Nanobody changes at a helix-and-strand site on a monooxygenase reductase

A helix leucine, lying beside a stretch of β-strand, marks the site examined here. The target is the reductase component of 4-nitrophenol 4-monooxygenase/4-nitrocatechol 2-monooxygenase from Actinomycetes, and the binder is a nanobody. All structures and effects come from a prediction model rather than measurement, and real binding may differ.

Target sequence: MVDEQAFRDLMAGVCAPVTIVTTSADGPHGTTVSAFASLSLRPPMVTVALDRSSGLLARILRTGRFGVNILGSGQAETALAFARRGDRFASVAWYTDQGLPRLAEAPGFLACDLARPVDGGDHLLLLGTVRAVRSRTAAPLVYGNRIFGTHSGFADRPRRPIDDLISACSR

Starting binder sequence: EVKLVESGGGLVQPGGSLRLSCAASGSILGKFIMGWYRQTPGKQRDLVADIISNGRTKYGDSVKGRFTISRDNTKNTVYLQMNSLKPEDTAVYYCYGELTERSKYWGQGTQVTVSS

Numbering runs sequentially along each chain, not by an antibody scheme. Initially, binder L29 in CDR1 rests on target A58 and L61, while F32 lies along target L114 to P117. Binder S53 and N73 hydrogen-bond to the helix backbone, and CDR3 reaches target R116, D119 and L124. Changes are made to the binder, and each step is compared with the baseline, the best design so far.

Step 1. F32→V in CDR1 is strongly disfavored by the calculation. The phenylalanine covers target L114, A115, R116 and P117, whereas the valine variant has no reliable placement on the target. A short, branched side chain probably cannot span this stretch of strand. F32 stays.

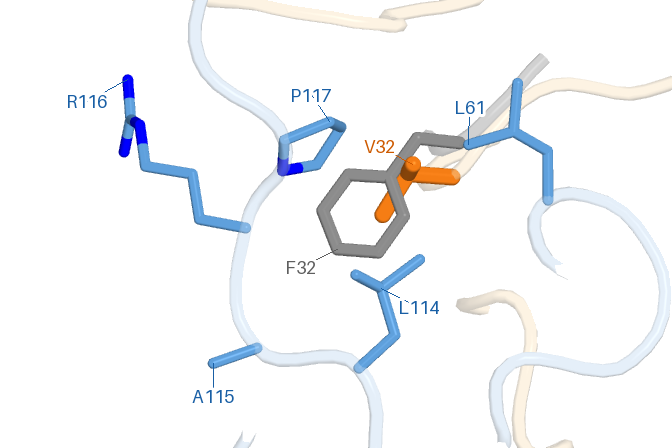
F32→V near target L61 and L114 to P117, with the old side chain gray, the new one orange and target residues blue. Each close-up shows one of several predicted models, with close polar atoms joined by dashes; the discussion ignores those that don't recur across predictions.

Step 2. G30→P in CDR1 is predicted to be helpful. Glycine only grazes target L61, but proline sits against A58, L61 and R62. Its ring adds nonpolar surface and may steady the loop, apparently outweighing the loss of a salt bridge from binder E98 to target R116. P30 enters the baseline.

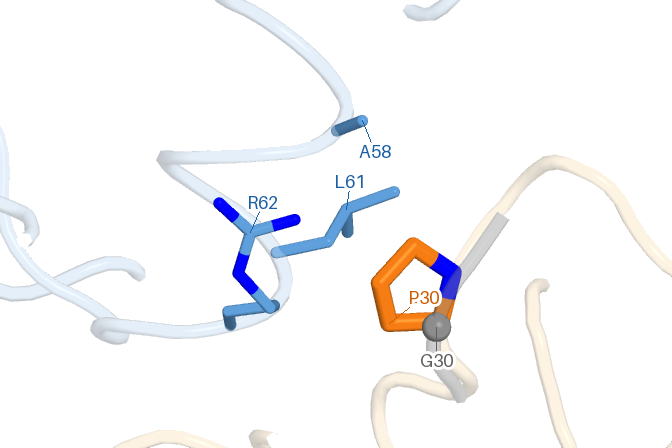
G30→P beside target A58, L61 and R62.

Step 3. The calculation strongly disfavors R102→E in CDR3. The arginine makes slight contact with target D119, and with glutamate the model cannot settle on a complex. Reversing the charge beside an aspartate plausibly turns attraction into repulsion. R102 is retained.

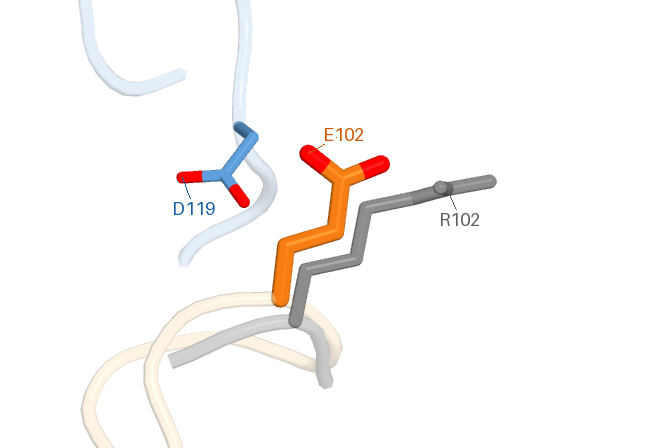
R102→E with target D119.

Step 4. I28→P in CDR1 is predicted to be very harmful and is dropped. Isoleucine's marginal contact with target A58 disappears, and neighboring binder L29 loses its hold on target L57, A58 and L61, although the E98 salt bridge returns. In this sequence, proline may bend the loop so that L29 leaves the helix.

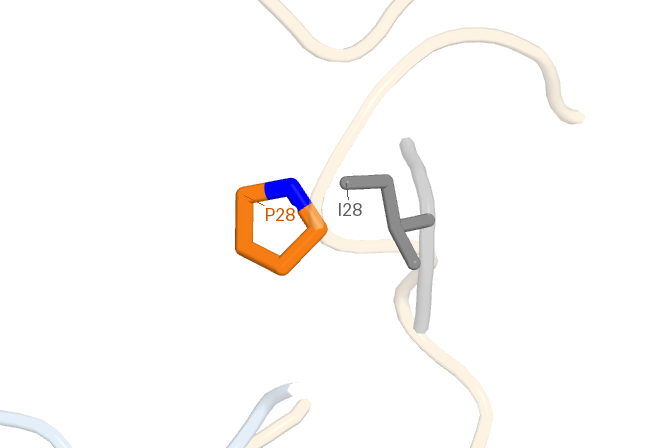
I28→P with the old binder laid onto the new pose, and no target residue near enough to draw.

Step 5. S103→Q in CDR3 is disfavored by a wide margin. Serine just brushes target D119, and the glutamine variant yields no dependable pose. So small an original contact does not explain so large an effect. The baseline is unchanged.

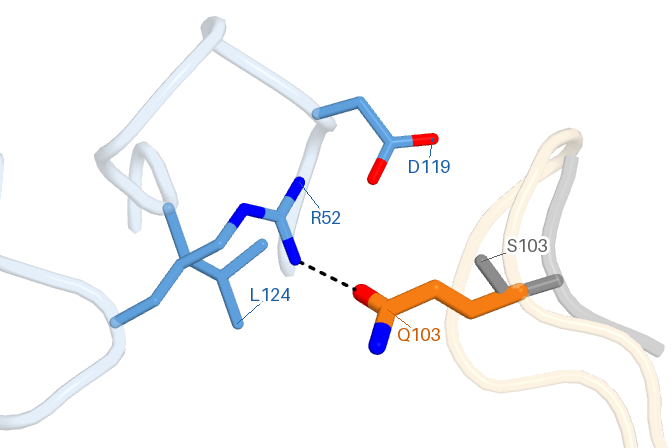
S103→Q near target R52, D119 and L124.

Step 6. For F32→L, the prediction is a very harmful effect. The ring's packing along target L114 to P117 gives way to an uncertain complex. Leucine is larger than valine and also nonpolar, so hydrophobicity alone seems insufficient, and a flat aromatic face may matter. F32 remains.

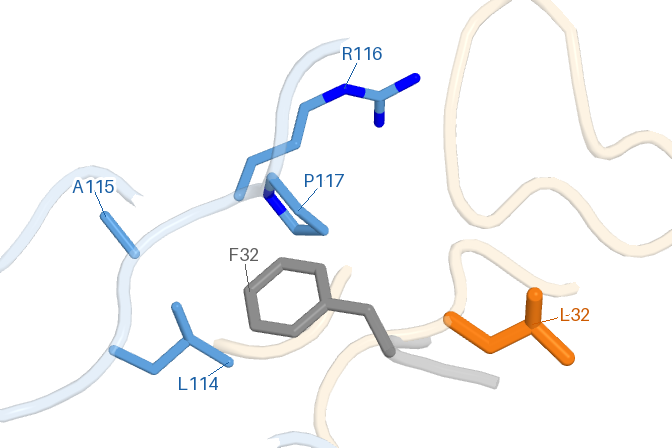
F32→L alongside target L114, A115, R116 and P117.

Step 7. F32→Y is strongly disfavored by the calculation. Tyrosine preserves the strand packing and adds a hydrogen bond to the backbone of target R116, and binder E98 regains its salt bridge. However, binder L29 comes away from target L57, A58 and L61. The polar gains apparently do not repay that loss, and the change is discarded.

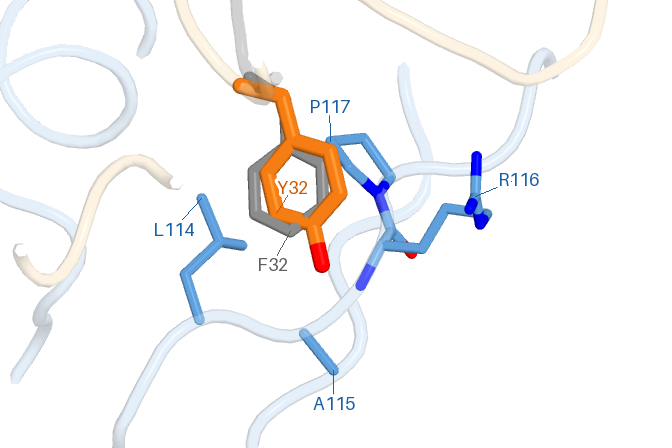
F32→Y shown with target L114, A115, R116 and P117.

Step 8. With S103→D, the calculation turns heavily against the design. Serine's light touch on target D119 is replaced by no trustworthy arrangement at all. Repulsion between the aspartates could contribute, but neutral glutamine also fares badly, so charge cannot be the whole explanation. Serine stays.

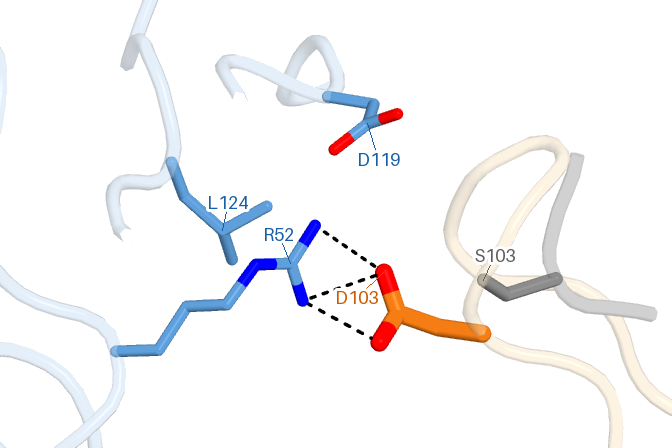
S103→D among target R52, D119 and L124.

Step 9. L29→A in CDR1 is predicted to do substantial harm. Leucine nestles against target L57, A58 and L61, while alanine keeps no consistent contact. The E98 salt bridge reappears, as in steps 4 and 7, again without compensating. Together these steps suggest that L29 is a hydrophobic anchor, and it is kept.

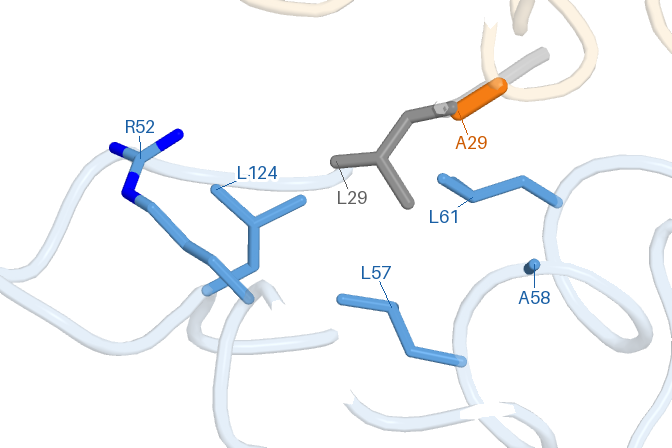
L29→A with target R52, L57, A58, L61 and L124.

Step 10. The calculation favors K31→P in CDR1. Neither lysine nor proline touches the target consistently, but binder L29 gains packing against target R52. The benefit is probably indirect, with a second proline shaping the loop that presents the leucine. P31 joins P30 in the baseline.

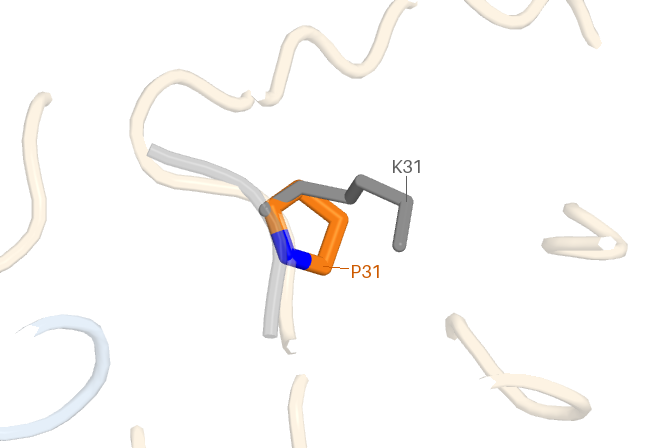
K31→P, with no target residue close enough to be drawn.

Step 11. P30→E and F32→Y in CDR1, with S53→Y in CDR2, are together predicted to be very harmful. In the baseline, P30 rests on the helix, F32 covers target L114, A115 and P117, and S53 hydrogen-bonds to the backbone of target L61. The variant cannot be placed with confidence. Added charge and bulk may fit these close contacts poorly, though the blame cannot be apportioned. None is adopted.

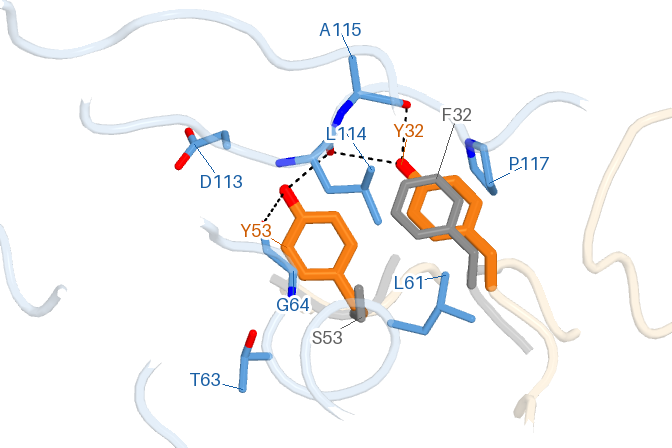
S53→Y and F32→Y near target L61, T63, G64, D113, L114, A115 and P117.

Step 12. The combination of I28→P in CDR1, I52→T in CDR2 and S103→E in CDR3 is favored by the calculation. P28 grazes target A58 as isoleucine does, and binder position 52 still has no stable contact. E103 forms a salt bridge with target R52, despite lying near the like-charged D119. Glutamate may supply both the reach that aspartate lacks and the charge that glutamine lacks.

Elsewhere, binder N54 gains hydrogen bonds to the backbone of target G64 and L114, and binder R56 to that of L114. Binder T100 loses its packing on target P117 and its hydrogen bond to D119. No single change can be credited, but the contrast with step 4 suggests that the effect of P28 depends on the surrounding sequence. All three are carried forward.

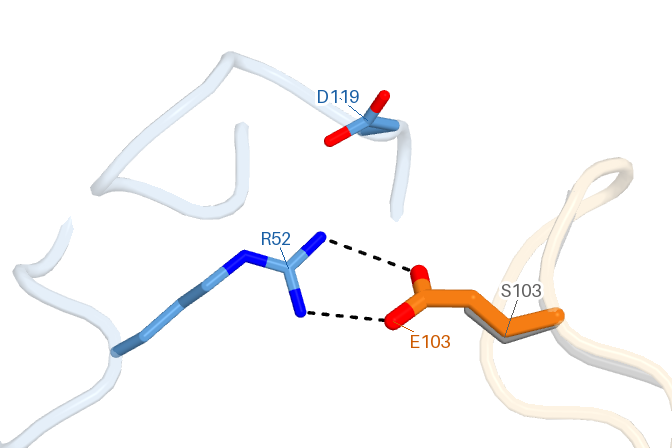
S103→E with target R52 and D119.

Step 13. F32→Y on this baseline is predicted to be harmful. Tyrosine maintains the packing on target L114, A115 and P117 and adds hydrogen bonds to the backbone of L114 and A115. These contacts do not explain the decline, although burying a hydroxyl may cost more than the bonds return. Phenylalanine is kept.

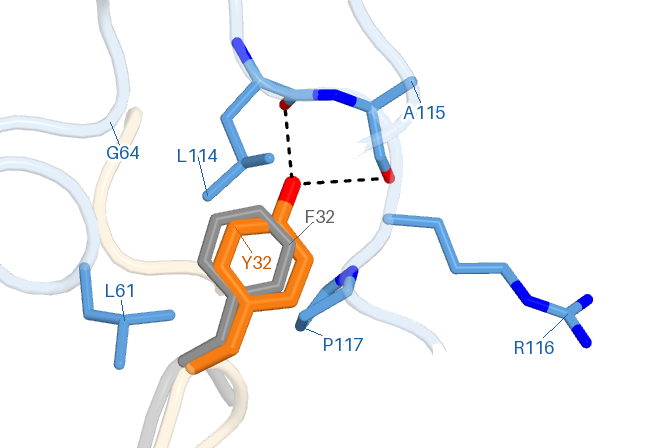
F32→Y beside target L61, G64 and L114 to P117.

Step 14. Made together, P30→Q, N54→L and E101→Q are strongly disfavored. They remove the proline against the helix, the CDR2 amide that bonds to target G64 and L114, and the CDR3 charge paired with target R116. No credible pose results, and any of these losses could be responsible. The baseline stands.

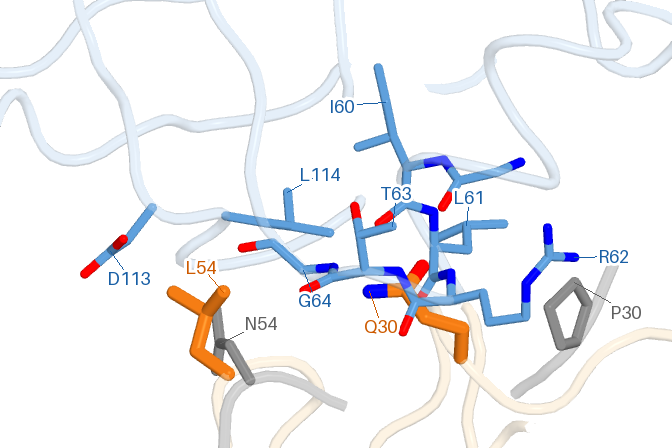
P30→Q and N54→L near target R59 to G64, D113 and L114, with the variant laid onto the earlier design's pose.

Step 15. A large penalty is predicted for T100→F in CDR3. Threonine lies against target V118 and D119, while phenylalanine contacts D119 and L124 instead. Binder E103 is no longer close to D119, yet that apparent relief brings no net benefit. The bulky ring may displace the loop along the strand. T100 is retained.

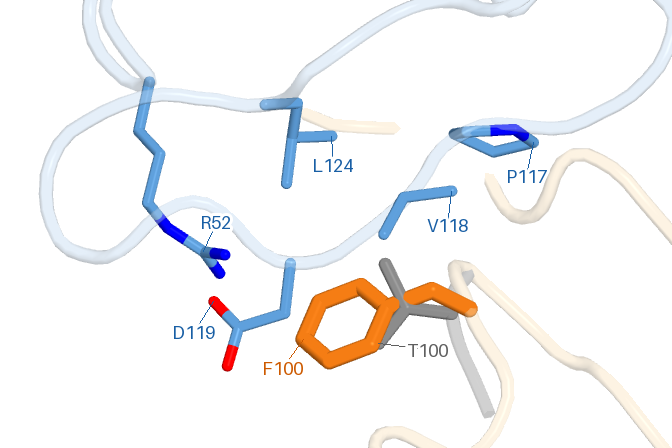
T100→F with target R52, P117, V118, D119 and L124.

Step 16. The calculation strongly disfavors the set F32→V, N54→L and E101→W, which is not adopted. The ring on the strand, the bonds to target G64 and L114, and the salt bridge to target R116 are all given up, and the complex becomes indeterminate. Valine alone is damaging in step 1, so the other two changes cannot be judged separately.

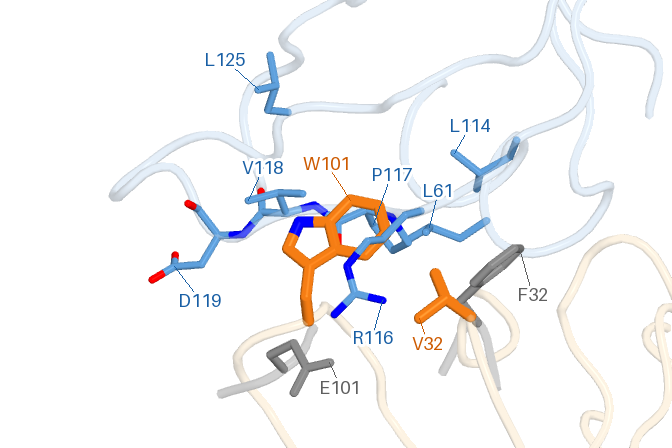
E101→W and F32→V near target L61, L114, R116 to D119 and L125, with the variant laid onto the earlier design's pose.

The best design is the one from step 12, carrying I28→P, G30→P, K31→P, I52→T and S103→E. The calculation strongly favors it over the start and models its interface with confidence.

Final binder sequence: EVKLVESGGGLVQPGGSLRLSCAASGSPLPPFIMGWYRQTPGKQRDLVADITSNGRTKYGDSVKGRFTISRDNTKNTVYLQMNSLKPEDTAVYYCYGELTEREKYWGQGTQVTVSS

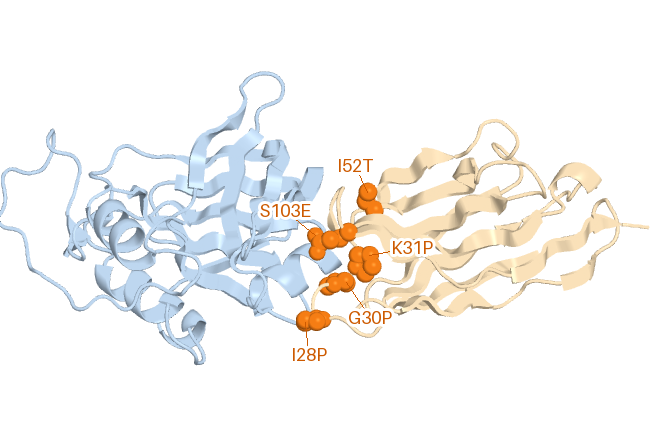
The whole final complex, with the target pale blue, the binder pale orange and side chains that differ from the start as orange spheres.

For this target, the predictions favor nonpolar packing on the helix and strand together. Target L57, A58 and L61 call for a leucine-sized side chain at binder position 29, supported by prolines at 30 and 31. Binder L99 also covers target L61 and L124, though it is never varied. Target L114, A115 and P117 favor phenylalanine at binder position 32 over valine, leucine or tyrosine.

Around this core, the favored design offers hydrogen bonds to the target backbone from binder S53, N54, R56 and N73, and pairs binder E101 and E103 with target R116 and R52. These polar roles are less certain, since no single change isolates them. Near target D119, the predictions prefer a compact T100 and a positive R102. They argue against phenylalanine at 100, glutamate at 102, glutamine or aspartate at 103, and gaining polar contacts at the price of lifting L29 off the helix.